Editing an antibody Fv against a WYL domain-containing protein

Our target is a WYL domain-containing protein: MSASETICRAIGTQRLLSFVYKGSIRTVEPYILGYEEGGGLTLSAVQVLGGSGKGFRSFSVEGISALAMSDRHFQRDHPDYNSRDRFFAQVICQI

Our starting antibody Fv, numbered sequentially along each chain, is: VH: EVTLKESGPALVKPTQTLTLTCTFSGFLLSRSLVQPGWIRQPPGKALEWLANILDEDIKVYNPSLKNRLTISKDTSKNQVVLTMTNMDPVDTATYYCARVGEKGFDVWGQGTMVTVSS VL: DIQMTQSPSSLSASVGDRVTITCLASEDIDDFLAWYQQKPGKAPKLLIYAADDLESGVPSRFSGSGSGTDYTLTISSLQPEDFATYYCQQDDASPPTFGGGTKVEIK

The predicted pose of the binder on its target:
């Protein structure tokens, strides 16, 4: 299963994702997968481990390794979620 | 109510391998969304992060020490184990087990002092 | 590695004083900064995460501020139990790194 397929399944089933990014283990609530204007495939998610839950972070999928979907679920209720985020030129999947 | 307890030798000779065990109480590693890890502190000096583990396939190490460190998780014993090879007197420190929850390193063990000397 | 420079390395203060401790990161850490309190012979205790969010059970006299590379821990009215060493720590980039510490002593 590709990284995109795993991420989109986690988004569609509202499951947490864990992965390594920039040498750190991240666990996130995934919201949007898409291409940004520069063509990079990017995950927009709320990071729930590692100190901040204040907003969305962008993770370049190229920089993600050890990607795993958790059995744990989350609720799609983050107040800063924007389904029309202009950061994305093309949305592949979103919550 | 969550506690972490370090165990291992207080004295190690140079070149020996150190093995430290962290035992978790008050929650199950198999069911918790946390990242157990290890941090050390030489006497009178700053803290230094060593390693974190989420799963056997998902672990990270301090790049300056990665050739010397192995971290593993034994969910059947509710334990995390750190192995550090080729110990040297500069590795003398208090070694802490800690976990990363939703907010940094939010729970720490009491620490165990390891002295490296001949 | 991101270097974390704390200042001052030590300070003396009286109960009731306002205390400020600064932490300078060698590069932008995007508010991925925590503050810890450590008393002699004890493990560090988390005070503040995400630069300005108080951990549960931490008194409101503690506050964090700053952004980018410059961060500050403030104790608005120092209490007897606040005499300790304080550390900042970034977790924006691996390895997570700690400042050298600031020892707060009774005057």
């Amino acid at each position: 299963m590709s990284a995109s397929e795993t991420i989109c399944r986690a988004i569609g089933t509202q499951r947490l994702l864990s992965f390594v990014y920039k040498g750190s283990i991240r666990t996130v609530e995934p919201y949007i997968l898409g291409y940004e204007e520069g063509g990079g495939l990017t995950l927009s998610a709320v990071q729930v481990l590692g100190g901040s839950g204040k907003g969305f972070r962008s993770f370049s999928v190229e920089g993600i390794s050890a990607l795993a979907m958790s059995d744990r679920h989350f609720q799609r209720d983050h107040p800063d979620y924007n389904s029309r985020d202009r950061f994305f030129a093309q949305v592949i999947c979103q919550i | 109510e969550v506690t972490l307890k370090e165990s291992g030798p207080a004295l190690v000779k140079p070149t020996q391998t150190l093995t430290l065990t962290c035992t978790f109480s008050g929650f199950l590693l198999s069911r918790s969304l946390v990242q157990p890890g290890w941090i050390r502190q030489p006497p009178g000096k700053a803290l230094e992060w060593l390693a974190n583990i989420l799963d056997e396939d998902i672990k990270v190490y301090n790049p300056s020490l990665k050739n010397r460190l192995t971290i593993s998780k034994d969910t059947s014993k509710n334990q995390v184990v750190l192995t550090m090879t080729n110990m040297d007197p500069v590795d003398t420190a208090t070694y802490y087990c800690a976990r990363v929850g939703e907010k940094g390193f939010d729970v720490w063990g009491q620490g165990t002092m390891v002295t490296v000397s001949s | 590695d991101i270097q974390m420079t704390q200042s001052p390395s030590s300070l003396s203060a009286s109960v009731g004083d306002r205390v400020t401790i600064t932490c300078l990161a060698s590069e932008d850490i995007d508010d991925f900064l925590a503050w810890y309190q450590q008393k002699p012979g004890k493990a560090p205790k988390l005070l503040i995460y995400a630069a300005d969010d108080l951990e549960s059970g931490v008194p409101s006299r503690f506050s964090g501020s700053g952004s980018g590379t410059d961060y500050t821990l403030t104790i608005s009215s120092l209490q007897p139990e606040d005499f300790a060493t304080y550390y900042c720590q970034q977790d924006d980039a691996s390895p997570p790194t700690f400042g050298g510490g600031t020892k707060v002593e009774i005057k």

Every structure and every effect on binding described here is predicted by computation, and none has been measured.

Candidate 1. We begin with heavy-chain E102I, and predicted affinity decreases. Glu102, in CDR-H3, only grazes target Val48, Leu49, Gly51 and Ser52, whereas isoleucine packs against Val48. Elsewhere, light-chain Asp53 loses its salt bridge to target Lys54, which may outweigh the new hydrophobic contact. The starting design remains our parent sequence, the one we build on.

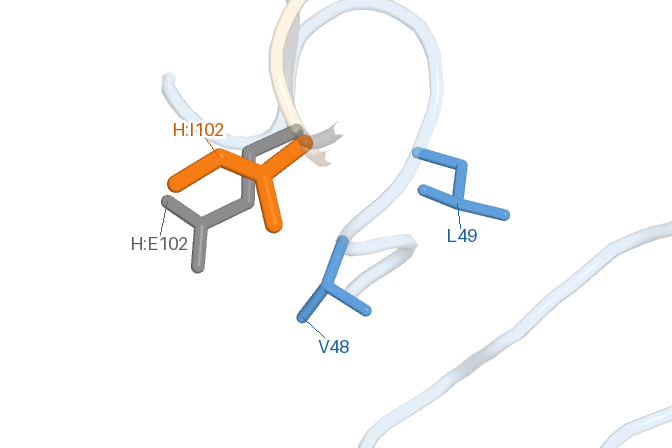
Heavy-chain E102I, with the old side chain in gray, the new one in orange, and target Val48 and Leu49 in blue. The close-ups each come from a single predicted structure, whose polar contacts are dashed; some don't hold up in repeat predictions, and the text doesn't count them.

Candidate 2. With light-chain S94R, in CDR-L3, predicted affinity is lower. Serine rests against target Gly23 and hydrogen-bonds to its backbone. Arginine keeps the packing but trades that bond for a backbone-to-backbone one with target Lys22. A long, positive side chain probably fits poorly against this lysine-bearing loop, and we keep serine.

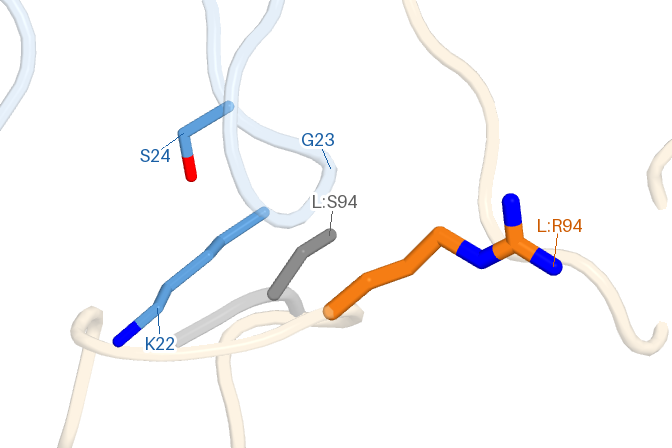
Light-chain S94R beside target Lys22, Gly23 and Ser24.

Candidate 3. Heavy-chain N52F, in CDR-H2, leaves predicted affinity about the same. Asparagine hardly reaches target Ile25, and the aromatic ring does no more. Light-chain Ser94 gains packing with target Ser24, while heavy-chain Gln35 loses its hydrogen bond to the Ile25 backbone. The parent sequence stands.

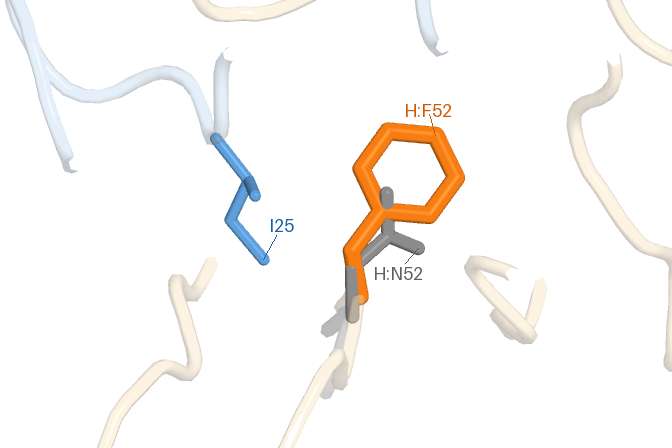
Heavy-chain N52F near target Ile25.

Candidate 4. Predicted affinity decreases with heavy-chain R31Q + E102M. Position 31, in CDR-H1, bonds to target Arg72 through its backbone, so glutamine preserves that link. Methionine packs against target Val48, which glutamate only brushed, but heavy-chain Gln35 loses its packing with target Leu49. We cannot divide the blame between these edits, and neither is kept.

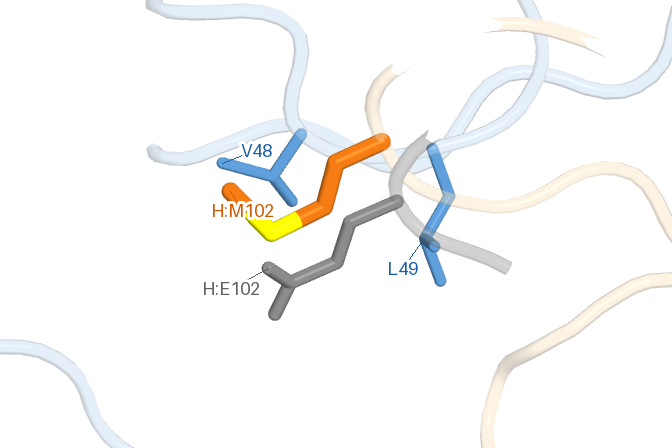
Heavy-chain E102M with target Val48 and Leu49.

Candidate 5. For heavy-chain L54S, in CDR-H2, predicted affinity is essentially unchanged. Serine, though small and polar, still contacts target Ile25 as leucine did. Nearby, heavy-chain Ser32 gains a backbone hydrogen bond to target Arg72, heavy-chain Asp55 forms a salt bridge with that arginine, and heavy-chain Glu56 bonds to target Ser18. These polar contacts bring no net benefit, perhaps because they compete with water. Leucine stays.

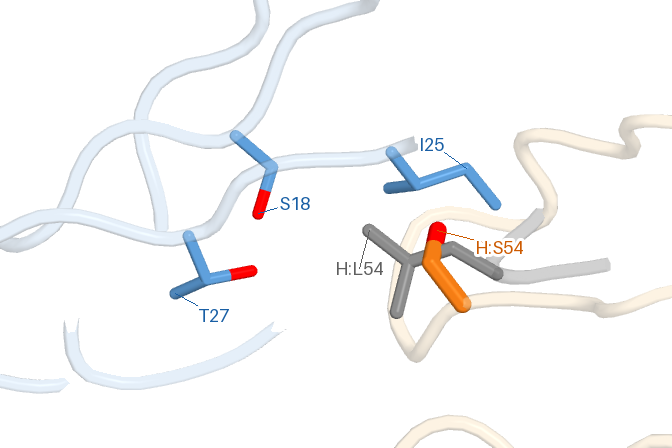
Heavy-chain L54S alongside target Ser18, Ile25 and Thr27.

Candidate 6. At the same position, heavy-chain L54R gives lower predicted affinity. Arginine retains the packing with target Ile25 and adds a hydrogen bond to target Ser18. Light-chain Asp92 and Ala93 also engage target Lys22, although heavy-chain Gln35 no longer packs against target Leu49. The contacts do not readily explain the decline; one possibility is the cost of holding a charge against hydrophobic Ile25. We discard the edit.

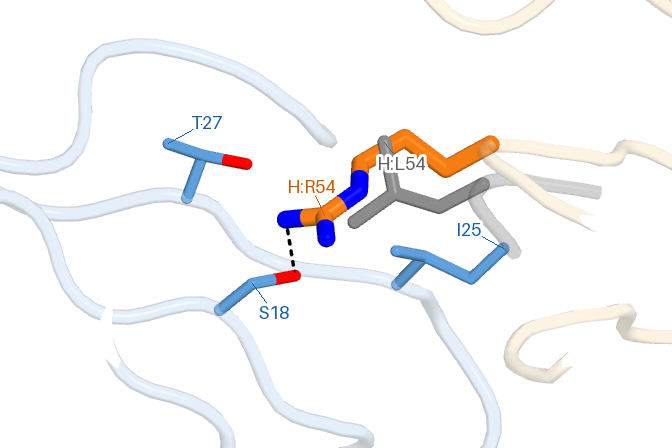
Heavy-chain L54R with target Ser18, Ile25 and Thr27.

Candidate 7. Next comes light-chain F32Y, in CDR-L1, and predicted affinity increases. Phenylalanine lies against target Ser52 and Arg57. Tyrosine gives up the Ser52 contact but both packs against Arg57 and hydrogen-bonds to it, so the likely advantage is a polar group added to a ring that already fits. Heavy-chain Glu102 also settles against target Val48, and light-chain Asp92 forms a salt bridge with target Lys22. This becomes the parent sequence.

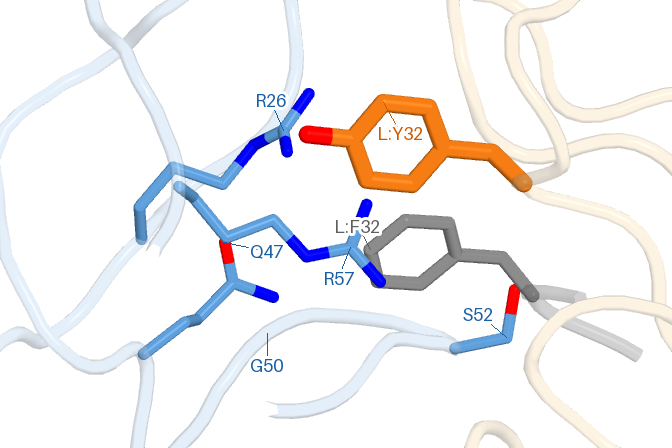
Light-chain F32Y among target Arg26, Gln47, Gly50, Ser52 and Arg57.

Candidate 8. Predicted affinity is lower with heavy-chain L33V, in CDR-H1. Leucine spans target Thr27, Leu49 and Arg72, while valine reaches only Arg72. The backbone bonds from heavy-chain Arg31 to target Arg72 and heavy-chain Gly101 to target Gly50 disappear too, as does packing between light-chain Ala50 and target Lys54. Valine appears too short to fill this patch, so leucine remains.

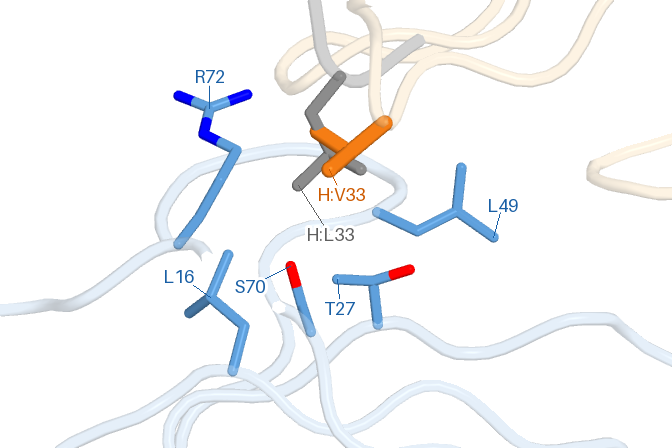
Heavy-chain L33V near target Leu16, Thr27, Leu49 and Arg72.

Candidate 9. Heavy-chain Q35E + G101T gives higher predicted affinity. In CDR-H1, glutamate keeps glutamine's packing with target Ile25, but loses the bond to its backbone and the contact with target Leu49. In CDR-H3, threonine supplies a side chain that glycine lacks and lays it against Leu49, keeping a backbone bond to target Gly51 while losing one to Gly50. The light-chain Asp91 backbone also gains a bond to target Arg26. Neither edit can be credited alone, and both enter the parent sequence.

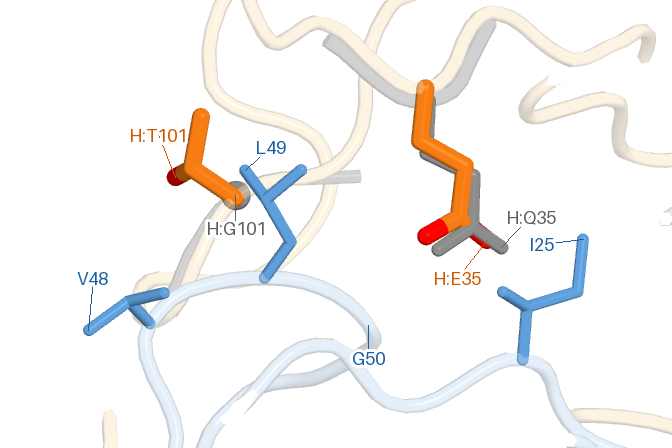
Heavy-chain Q35E + G101T with target Ile25, Val48, Leu49 and Gly50.

Candidate 10. With light-chain A34Q + S94Y, predicted affinity decreases sharply. In the parent sequence, Ala34 of CDR-L1 just brushes target Ser52, and Ser94 bonds to the backbone of target Lys22 and Gly23. The edited antibody cannot be placed reliably on the target, so we have no new contacts to read. Crowding by either larger side chain is plausible but unproven. Both edits are dropped.

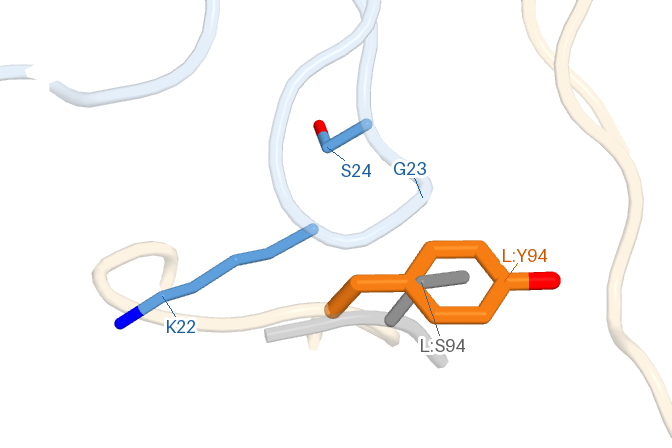
Light-chain S94Y with target Lys22, Gly23 and Ser24.

Candidate 11. For heavy-chain L33H + light-chain D91K, predicted affinity is far lower. Leu33 had covered target Thr27, Leu49 and Arg72, while Asp91, in CDR-L3, had contacted target Arg26, Gly51 and Ser52. No trustworthy arrangement of the complex emerges afterward. A polar ring in leucine's place could be responsible, as could a charge reversal near Arg26. We keep the parent sequence.

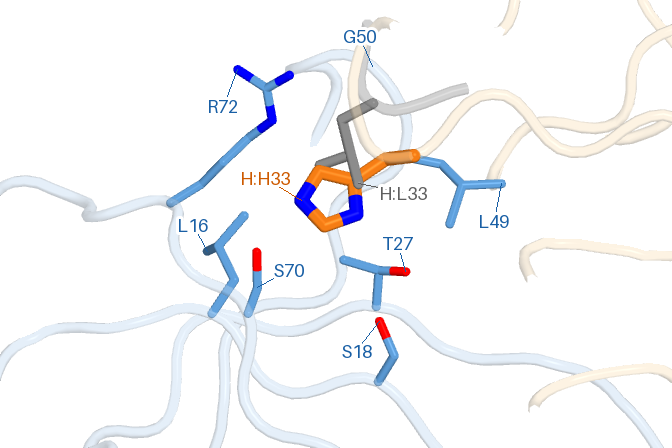
Heavy-chain L33H with target residues including Thr27, Leu49 and Arg72.

Candidate 12. Predicted affinity holds roughly steady with heavy-chain L54I + K103D. Isoleucine meets target Ile25 as leucine did, and position 103, in CDR-H3, only skims target Gly51 with either charge. Around them, heavy-chain Thr101 switches its backbone bond from target Gly51 to Gly50, it and heavy-chain Val100 lose packing, and light-chain Tyr49 gains packing with Gly51. These shifts may cancel out. Neither edit is carried forward.

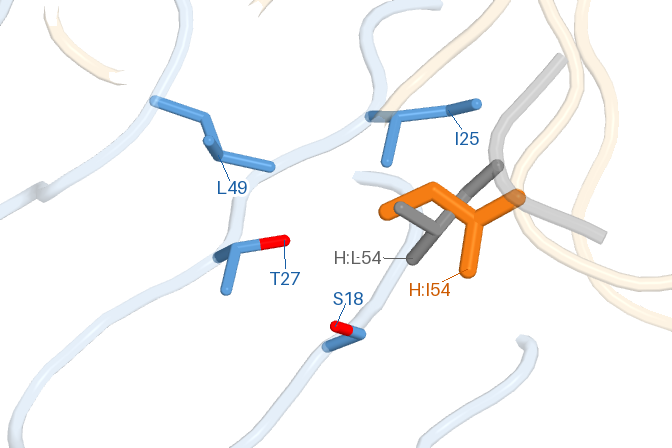
Heavy-chain L54I beside target Ser18, Ile25, Thr27 and Leu49.

Candidate 13. When we make heavy-chain V60A, in CDR-H2, predicted affinity decreases. Valine touches target Val20, Gly23 and Ile25, whereas alanine holds only Ile25. Removing two methyl groups probably leaves this hydrophobic strand surface less well covered, and valine stays.

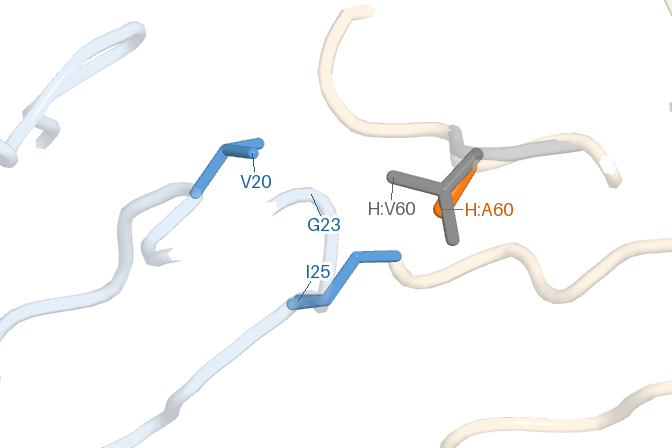
Heavy-chain V60A near target Val20, Gly23 and Ile25.

Candidate 14. With light-chain S94A, predicted affinity is higher. Alanine preserves the backbone bond to target Lys22 and the packing against target Gly23, but loses serine's hydrogen bond to Gly23. That suggests small size matters more here than the hydroxyl. The heavy-chain contacts shift too, and may contribute: Ser32 gains a backbone bond to target Arg72, Val100 leaves target Gly50 to replace Thr101 against target Leu49, and Thr101 moves its backbone bond from target Gly51 to Gly50. We adopt this as the parent sequence.

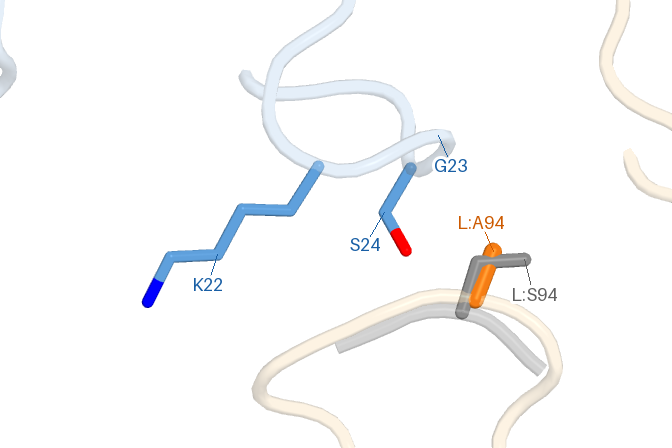
Light-chain S94A beside target Lys22, Gly23 and Ser24.

Candidate 15. Predicted affinity decreases with heavy-chain E102I + light-chain D91S. Glu102 by now shares a backbone bond with target Val48. Isoleucine packs against Val48 instead and makes backbone bonds with target Gly51, Ser52 and Gly53. Meanwhile, serine loses the backbone bond that Asp91 made to target Arg26. Losing an acidic residue near that arginine may hurt, but the pair does not isolate this effect. We keep neither edit.

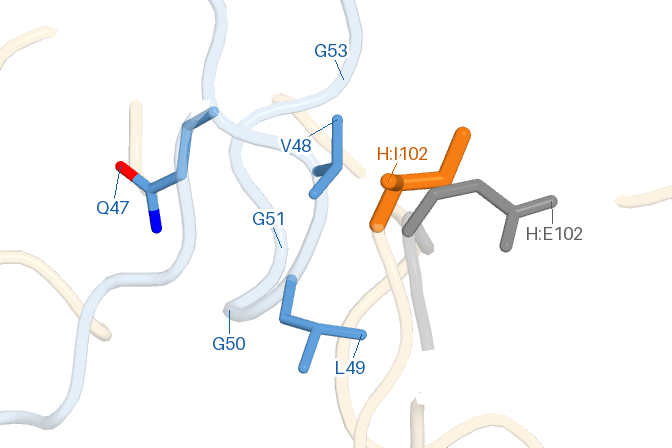
Heavy-chain E102I with target Val48, Leu49, Gly51 and Gly53.

Candidate 16. Heavy-chain V60A, now on the updated parent sequence, again gives lower predicted affinity. Valine here covers target Val20, Ser24 and Ile25, and alanine retains just Ile25. Backbone bonds form elsewhere with target Gly51 and Ser52, while others to target Arg72 and Val48 are lost. The common thread is reduced packing at position 60, the likeliest cause. Valine is retained.

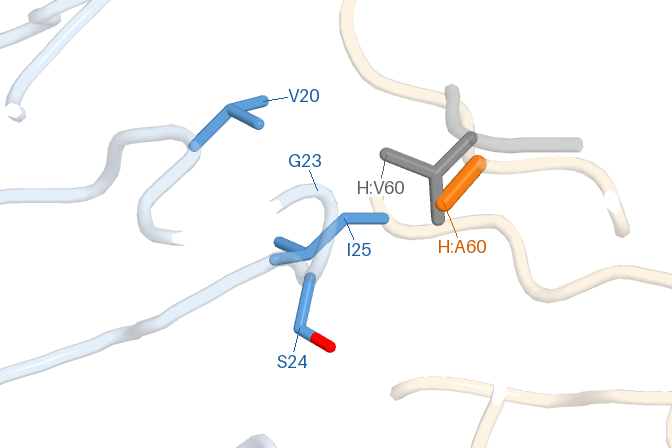
Heavy-chain V60A alongside target Val20, Gly23, Ser24 and Ile25.

Candidate 17. With heavy-chain E102I on its own, predicted affinity is lower. Isoleucine replaces glutamate's backbone bond to target Val48 with packing, and bonds to the backbone of target Ser52. Neighboring CDR-H3 contacts shift, light-chain Ala50 loses its backbone bond to target Gly51, and light-chain Asp52 gains a salt bridge to target Lys54. This mixed exchange offers no clear cause, though glutamate may better preserve how the loops meet. The parent sequence is unchanged.

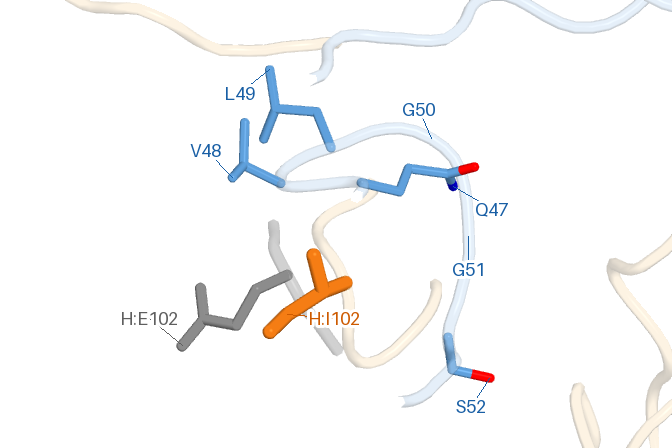
Heavy-chain E102I near target Val48, Leu49, Gly51 and Ser52.

The best design overall is candidate 14, carrying heavy-chain Q35E + G101T and light-chain F32Y + S94A. Its predicted affinity is far higher than that of the starting design, and its interface is modelled with confidence.

Here is its sequence: VH: EVTLKESGPALVKPTQTLTLTCTFSGFLLSRSLVEPGWIRQPPGKALEWLANILDEDIKVYNPSLKNRLTISKDTSKNQVVLTMTNMDPVDTATYYCARVTEKGFDVWGQGTMVTVSS VL: DIQMTQSPSSLSASVGDRVTITCLASEDIDDYLAWYQQKPGKAPKLLIYAADDLESGVPSRFSGSGSGTDYTLTISSLQPEDFATYYCQQDDAAPPTFGGGTKVEIK

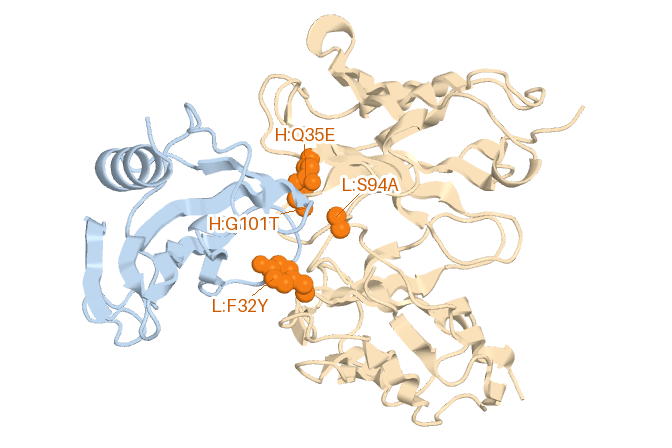
The whole final complex, with the target in pale blue, the binder in pale orange, and side chains that differ from the start as orange spheres.

So what does this target want? The predictions favor hydrophobic side chains with enough reach: heavy-chain Leu33 across target Thr27, Leu49 and Arg72, and heavy-chain Val60 across target Val20, Ser24 and Ile25. Heavy-chain Glu35, Leu54 and Ile58 also surround Ile25, with position 54 accepting serine or isoleucine. Heavy-chain Val100 covers Leu49, while its neighbors Thr101 and Glu102 pair with the target backbone at Gly50 and Val48. Glu35 and Thr101 are supported only as a pair.

On the light-chain side, the predictions favor a ring with a hydroxyl at position 32, where tyrosine ends up bonding to target Gln47 and packing against target Ser52 and Arg57. They also favor a small residue at light-chain position 94, against target Gly23. Light-chain Asp30 and Asp92 form salt bridges with target Arg57 and Lys22, and the light-chain Asp91 backbone holds target Arg26.

The predictions argue against shortening heavy-chain Leu33 or Val60, placing arginine at heavy-chain position 54, adding bulk at light-chain position 94, or making heavy-chain Glu102 hydrophobic, even when that creates new contacts.